# Shaping a minibinder for a Microscilla STAS/SEC14 protein

The target was a STAS/SEC14 domain-containing protein from Microscilla.

Target sequence: METLFSDQFNDITYNKENGIHYHILKPTTAQMTEAEFKQMLLNWKQLMFSCNPQWILVDSLNFHFPISPTLQTWVVQNITMPVLAIGSVIKYFFVLPEEFISQLSISQFTDEANNVSQEGKIKYFSSKEAAEIWLKSND

Starting binder sequence: NEEDFEVIAFFLVLMVYMFVKYLERTPNVAVDVIYEWYDHLEKVEKFIRKNLPKKSLARKAFLRFVKKLKKKLEKKLKEVEQ

All structures and binding effects described here were computed, and would need experiments to confirm them.

## Helix 1 and its supporting helices

The first design made the binder replacements F10E/F11N. Phe10 had rested against the target's Phe94, Leu96, Phe100, Ile122 and Tyr124, and Phe11 against its Thr80, Tyr92 and Phe94. The pair weakened predicted affinity, so the start remained the working design. Glu10 lost the target's Leu96 and Phe100, while Asn11 made only a hydrogen bond to its Thr80. Polar side chains probably suited this greasy surface poorly.

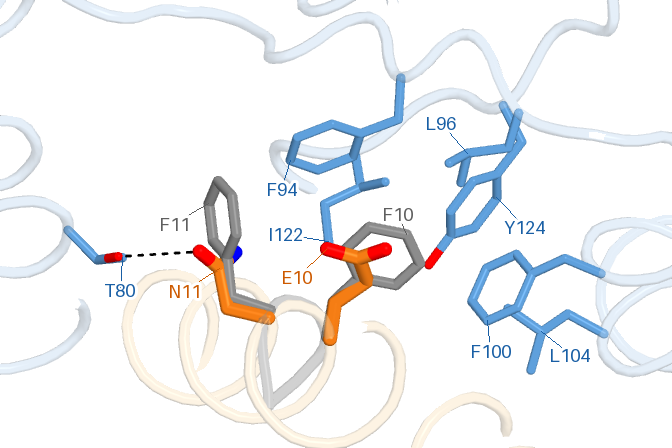
F10E/F11N near target Thr80, Phe94 and Phe100, with old side chains in gray, new ones in orange and target residues in blue. The close-ups each come from a single predicted structure, whose polar contacts are dashed; the discussion ignores those that don't recur across predictions.

Next came H40F/F65V. His40, on helix 2, had touched the target's Pro69 and hydrogen-bonded to its Gln72, while Phe65, on helix 3, had met its Phe100 and Gln103. The change was about neutral for modelled binding and was not kept. Phe40 held the same neighbors without the hydrogen bond, suggesting that the bond was dispensable, and Val65 traded target Phe100 for Leu104.

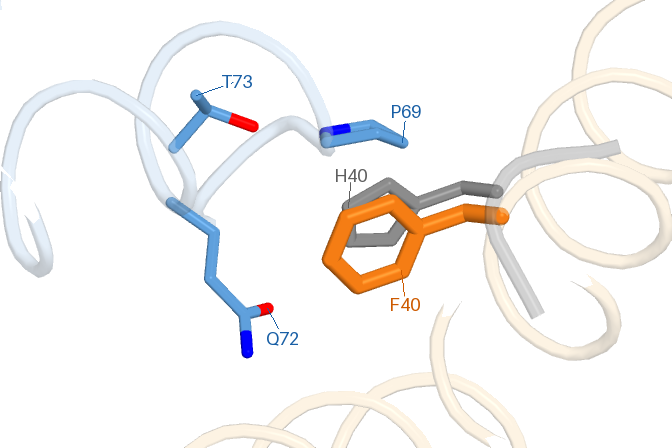
H40F beside target Pro69, Gln72 and Thr73.

E3H/A58V altered Glu3, which lay against target Lys121, and the binder's Ala58, which had no steady partner. With these replacements, predicted affinity stayed about where it was. His3 added target Gly120 and Val58 grazed target Val116, contacts perhaps too peripheral to matter.

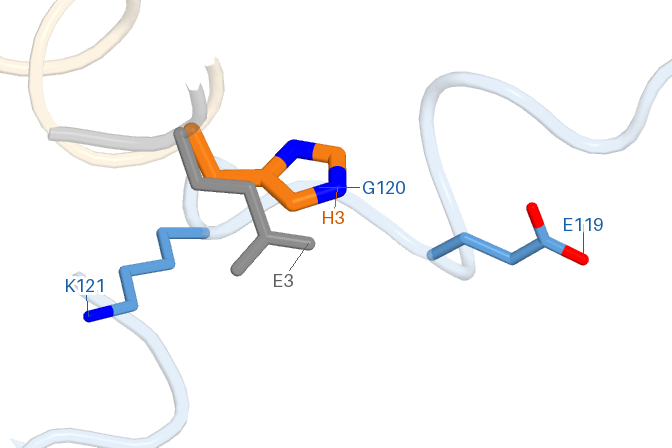
E3H beside target Glu119, Gly120 and Lys121.

In E6D/Y17K, the outgoing Glu6 had only brushed the target's Gly120 and Ile122, whereas Tyr17 had leaned on its Phe100 and hydrogen-bonded to its Glu99. Computed affinity decreased sharply relative to the working design. Asp6 had no stable contact, Lys17 lay against target Gln103 instead, and the binder's Phe10 and Phe65 both lost target Phe100. Disturbed packing around that ring may have contributed, as may the shorter side chain at position 6.

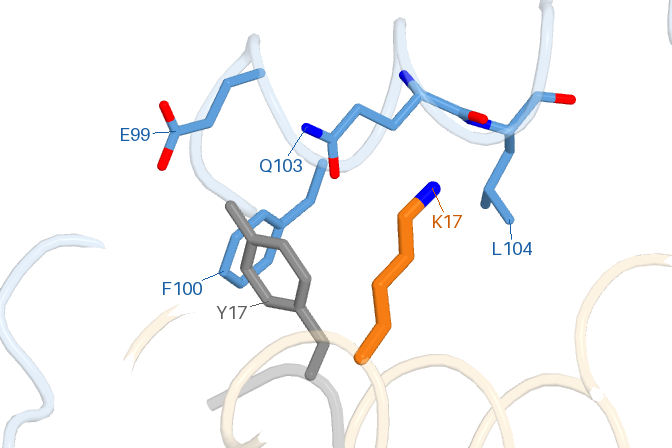
Y17K among target Glu99, Phe100 and Gln103.

V7S/H40Y replaced Val7, nestled among the target's Leu84, Tyr92, Lys121 and Ile122, and His40, the partner of its Pro69 and Gln72. This greatly weakened predicted affinity. No reliable bound arrangement emerged, so there were no new contacts to read. A small polar serine in a largely nonpolar pocket was a plausible cause, though the tyrosine could not be cleared.

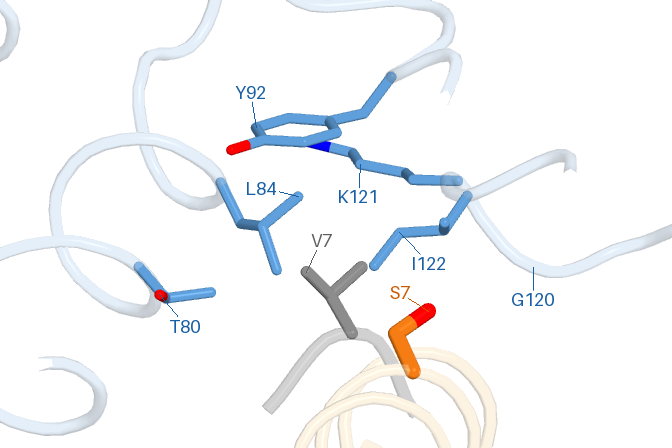
V7S with target Leu84, Tyr92, Lys121 and Ile122.

L14F/A61V enlarged two binder residues: Leu14, which touched target Leu96 and Phe100, and Ala61, which touched target Ser107. The change was roughly neutral for computed binding. Phe14 kept its partners and added target Ser60, while Val61 switched to target Leu104. There seemed to be room for extra bulk, but little reward.

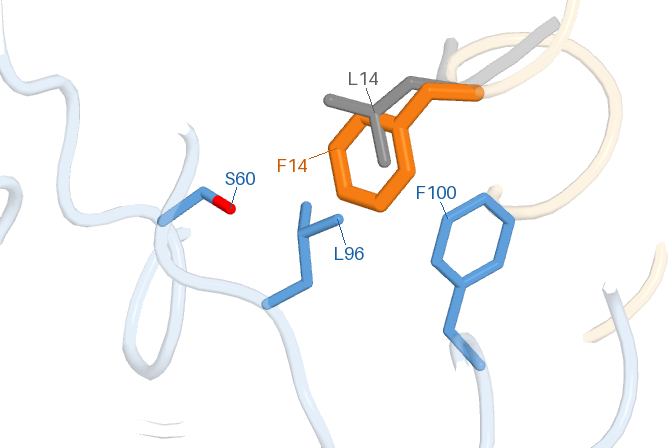
L14F near target Ser60, Leu96 and Phe100.

## Helix 3 and the target surface around Leu104

H40I/L57W again replaced His40, next to target Pro69 and Gln72, along with Leu57, which skimmed target Phe109. With this pair, predicted affinity fell. Trp57 reached the target's Tyr124, but Ile40 lost its contact with target Gln72 and the binder's Trp37 lost target Ile67. Either looser helix 2 packing or the bulky tryptophan could have been responsible.

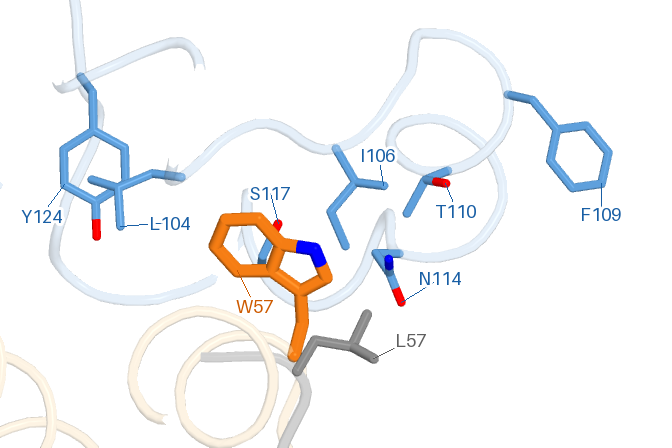
L57W with target Leu104, Phe109 and Tyr124.

L57F/F65V changed Leu57, with its faint contact to target Phe109, and Phe65, which lay on target Phe100 and Gln103. Predicted affinity increased over the start, and this became the working design. Phe57 lightly touched the target's Leu104, Ser107, Asp111 and Ser117. Val65 kept the old partners and, like binder Ala61, gained target Leu104. Helix 3 may have settled better against that leucine, although neither replacement was tested alone.

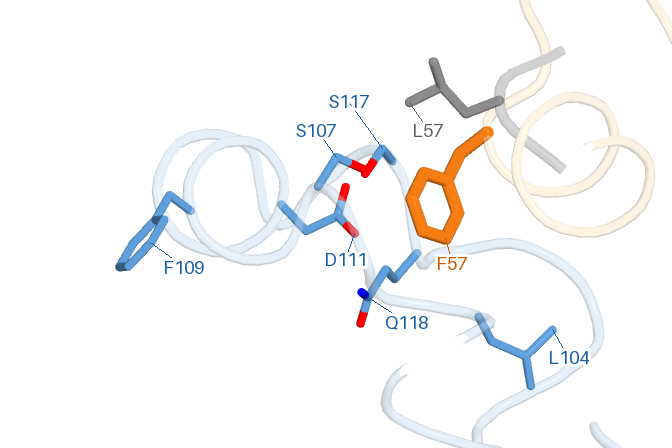
L57F near target Leu104, Ser107, Asp111 and Ser117.

## Along helices 1 and 3

E3Q/E6D modified Glu3, against target Lys121, and Glu6, which now rested on target Ile122. The pair weakened expected affinity. Both new residues kept those partners, so the local contacts did not explain the result. Elsewhere, binder Ile8 lost target Leu84 and binder Phe10 lost target Leu104, hinting at a small shift of helix 1.

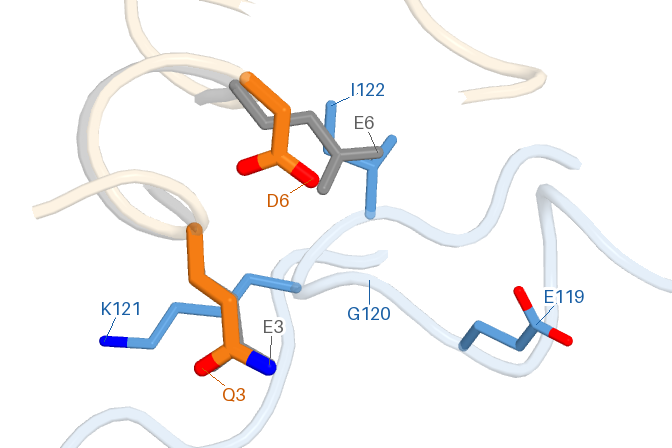
E3Q/E6D beside target Gly120, Lys121 and Ile122.

V7A/F10E replaced Val7, in the pocket by target Leu84 and Tyr92, and Phe10, on the patch around target Phe94, Leu96 and Phe100. The change badly hurt modelled binding. Ala7 retained only the target's Leu84 and Ile122, Glu10 only its Tyr124, and the salt bridge from binder Asp4 to target Lys121 disappeared. Removing nonpolar bulk while putting a charge on a hydrophobic surface was the likely cost.

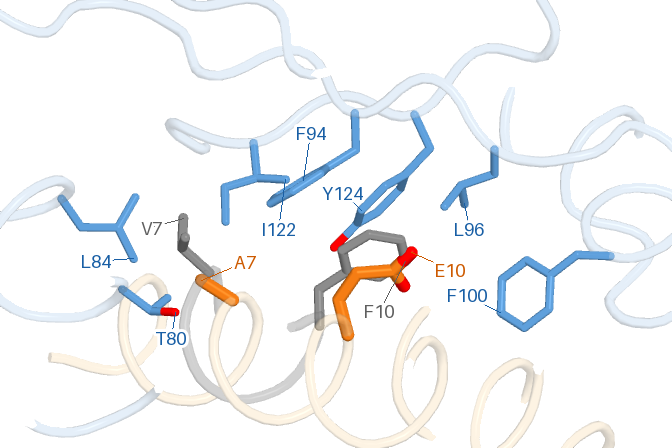
V7A/F10E among target Leu84, Phe94, Ile122 and Tyr124.

Before L12K/F57N, Leu12 had sat against target Val76, and Phe57 had made glancing contacts around target Ser107. With these replacements, predicted affinity fell. Lys12 kept target Val76 and added packing and a backbone hydrogen bond to target Gln72, but binder Met15 lost its own bond to that glutamine. Asn57 found no steady partner. A charge beside the nonpolar valine may have been unfavorable, though the two effects could not be separated.

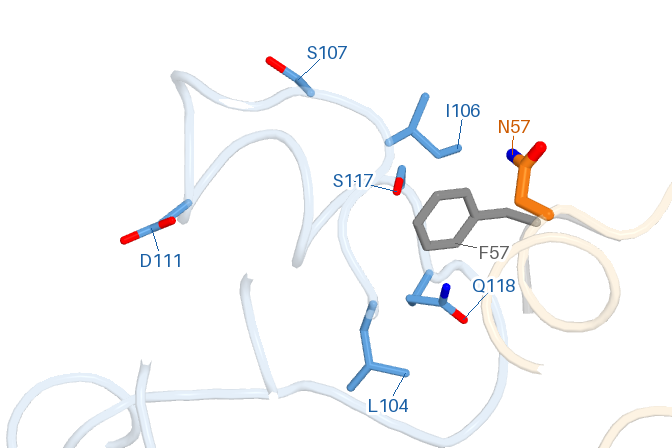
F57N near target Leu104, Ser107 and Asp111.

F57L/V65Q returned the lightly engaged Phe57 to leucine and replaced Val65, which touched target Phe100, Gln103 and Leu104. Computed affinity decreased against the working design. Leu57 only brushed the target's Ile106 and Ala113, while Gln65 hydrogen-bonded to target Gln103 but lost Leu104. The new bond apparently did not make up for the other changes in packing.

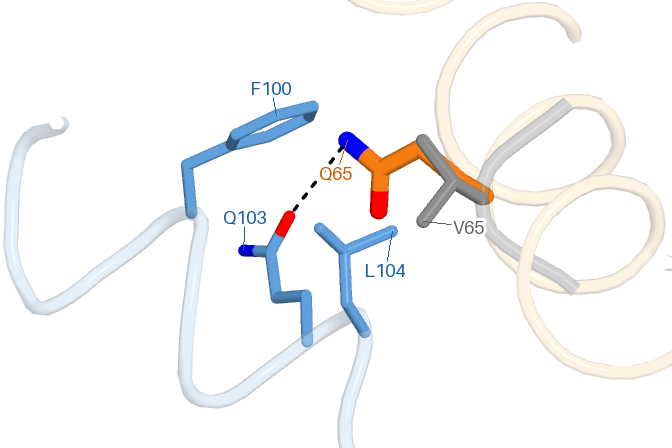
V65Q beside target Phe100, Gln103 and Leu104.

L14E/Y17Q changed two binder residues that lay on target Phe100, with Leu14 also touching target Leu96. It left predicted affinity essentially as it was. Both new side chains still met Phe100, and Glu14 hydrogen-bonded to target Ser60. That polar partner may explain why a charge was tolerated here.

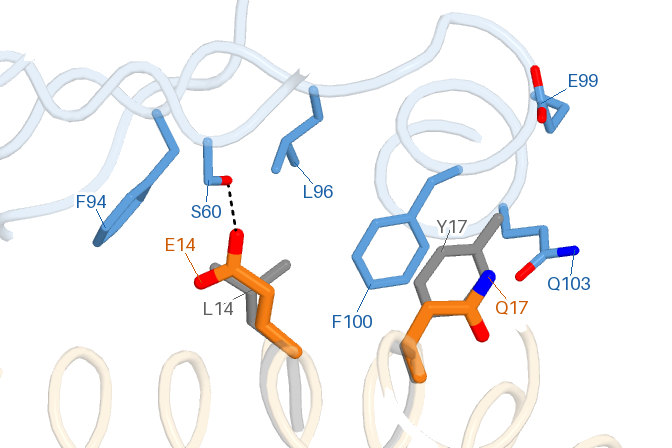
L14E/Y17Q near target Ser60, Leu96 and Phe100.

In D4Y/F62V, the outgoing Asp4 had touched the target's Leu84 and formed a salt bridge with its Lys121, while Phe62 had rested on its Leu104. The change hurt predicted binding. Tyr4 stayed against the same leucine but could not form the bridge, and Val62 scarcely reached target Leu104. Either the lost charge pair or the thinner packing could account for the drop.

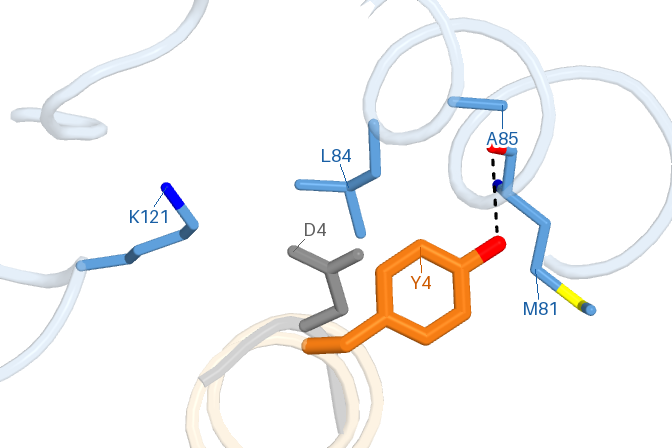
D4Y beside target Met81, Leu84 and Lys121.

## The target's Pro66 loop and the wider binding face

F19Y/W37T altered Phe19, which touched target Pro66, and Trp37, which covered target Ile67, Ser68, Pro69 and Gln72. With this pair, predicted affinity rose, and both replacements joined the working design. Tyr19 stretched along the target from Pro66 through Pro69, while Thr37 only grazed Pro69. The smaller threonine may have made room for tyrosine to take over the loop, so the two could have acted together.

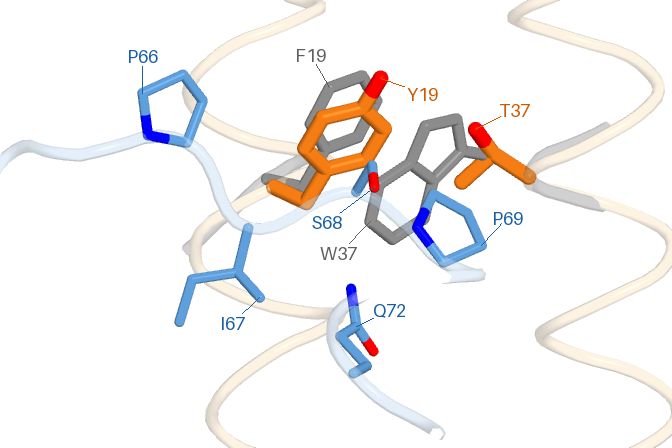
F19Y/W37T along target Pro66, Ile67, Ser68 and Pro69.

Y22R/K60R replaced Tyr22, against target Pro66, and the binder's Lys60, which had no lasting contact. Modelled affinity was roughly maintained relative to the new working design. Arg22 kept the proline contact and hydrogen-bonded to the backbone of target His64, while Arg60 brushed target Ile106. Competition from water may have left the new bond with little net value.

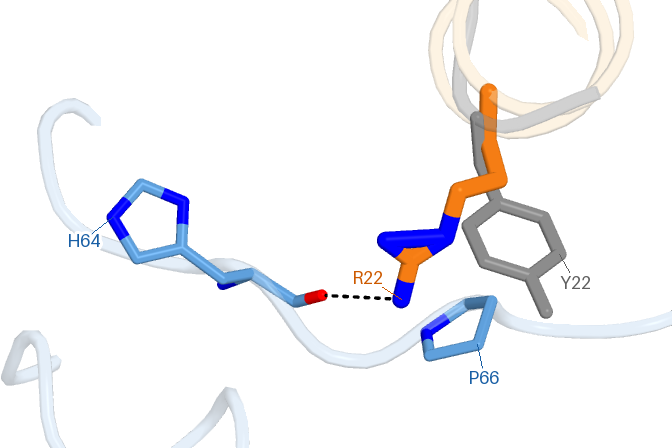
Y22R beside target His64 and Pro66.

Y35R/F57K put positive charges at the binder's Tyr35, which had no steady target partner, and Phe57, now resting on target Ser107. It left expected affinity about unchanged. Neither new residue made a stable contact, suggesting that this working design did not depend on a ring at position 57.

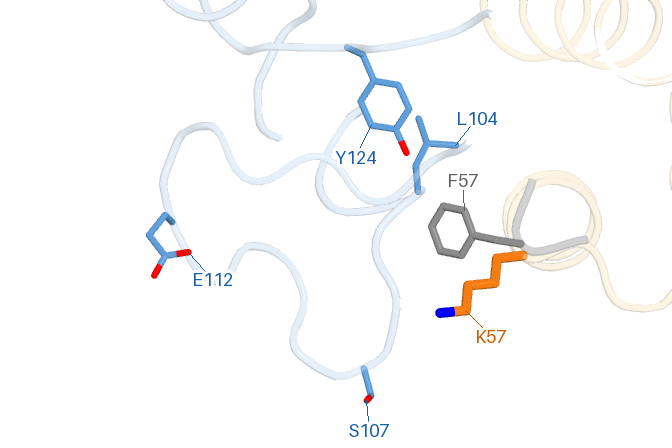
F57K with target Leu104, Ser107 and Glu112.

M18W/A61S changed Met18, next to target Phe63, and Ala61, next to target Leu104. The change was close to neutral for predicted binding. Trp18 added the target's Ser60 and Ile67, and Ser61 added a hydrogen bond to the backbone of its Leu104. The contacts did not explain why these additions brought no gain.

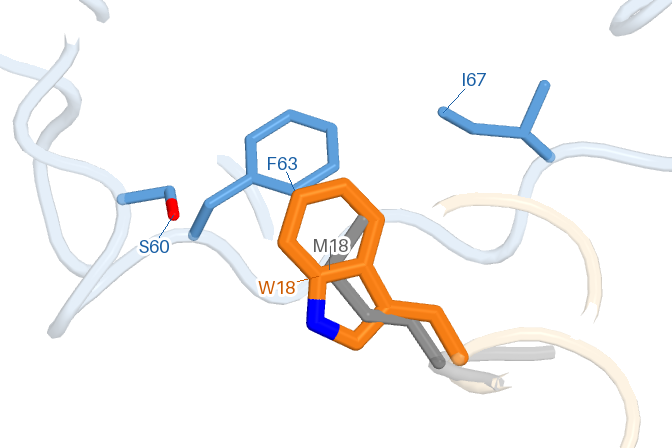
M18W among target Ser60, Phe63 and Ile67.

F11M/Y22H replaced Phe11, against target Thr80, Tyr92 and Phe94, and Tyr22, against target Pro66. With these replacements, computed affinity stayed about level. Met11 kept only target Phe94, and His22 remained on the proline. Methionine probably preserved enough nonpolar character to stand in for the ring.

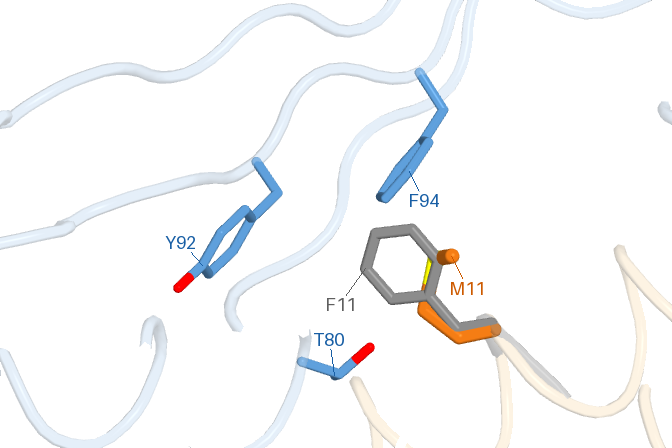
F11M near target Thr80, Tyr92 and Phe94.

## The whole interface

The best design overall carried F19Y/W37T/L57F/F65V and was predicted to bind far better than the start.

Final binder sequence: NEEDFEVIAFFLVLMVYMYVKYLERTPNVAVDVIYETYDHLEKVEKFIRKNLPKKSFARKAFLRVVKKLKKKLEKKLKEVEQ

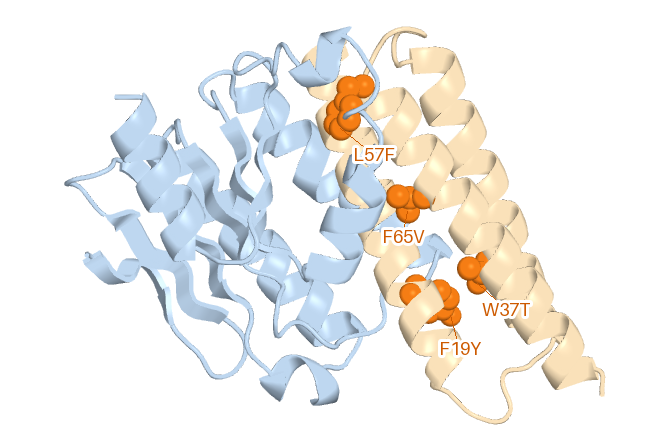
The final complex, with the target in pale blue, the binder in pale orange and the side chains that differ from the start as orange spheres.

The predictions favored a hydrophobic face on binder helix 1, with Val7, Phe10 and a large nonpolar residue at position 11 covering the target's Leu84, Tyr92, Phe94, Leu96 and Ile122. Beside that core, they favored keeping binder Asp4 paired with target Lys121, and glutamate at position 6. Binder positions 14 and 17 accepted polar side chains that still reached target Phe100.

At the target's Pro66 loop, the preferred combination was binder Tyr19 with a small Thr37. On helix 3, Phe57 with Val65 was favored, with Ala61 and Phe62 against target Leu104, although position 57 later accepted lysine. Additional hydrogen bonds from binder positions 22 and 61 brought no clear predicted benefit.

Because replacements came in pairs, individual blame remained uncertain. The predictions argued most strongly against designs that shrank Val7, put a charge at position 10, or combined Asp6 with Lys17. They also disfavored those that gave up the Asp4 salt bridge or placed lysine at position 12.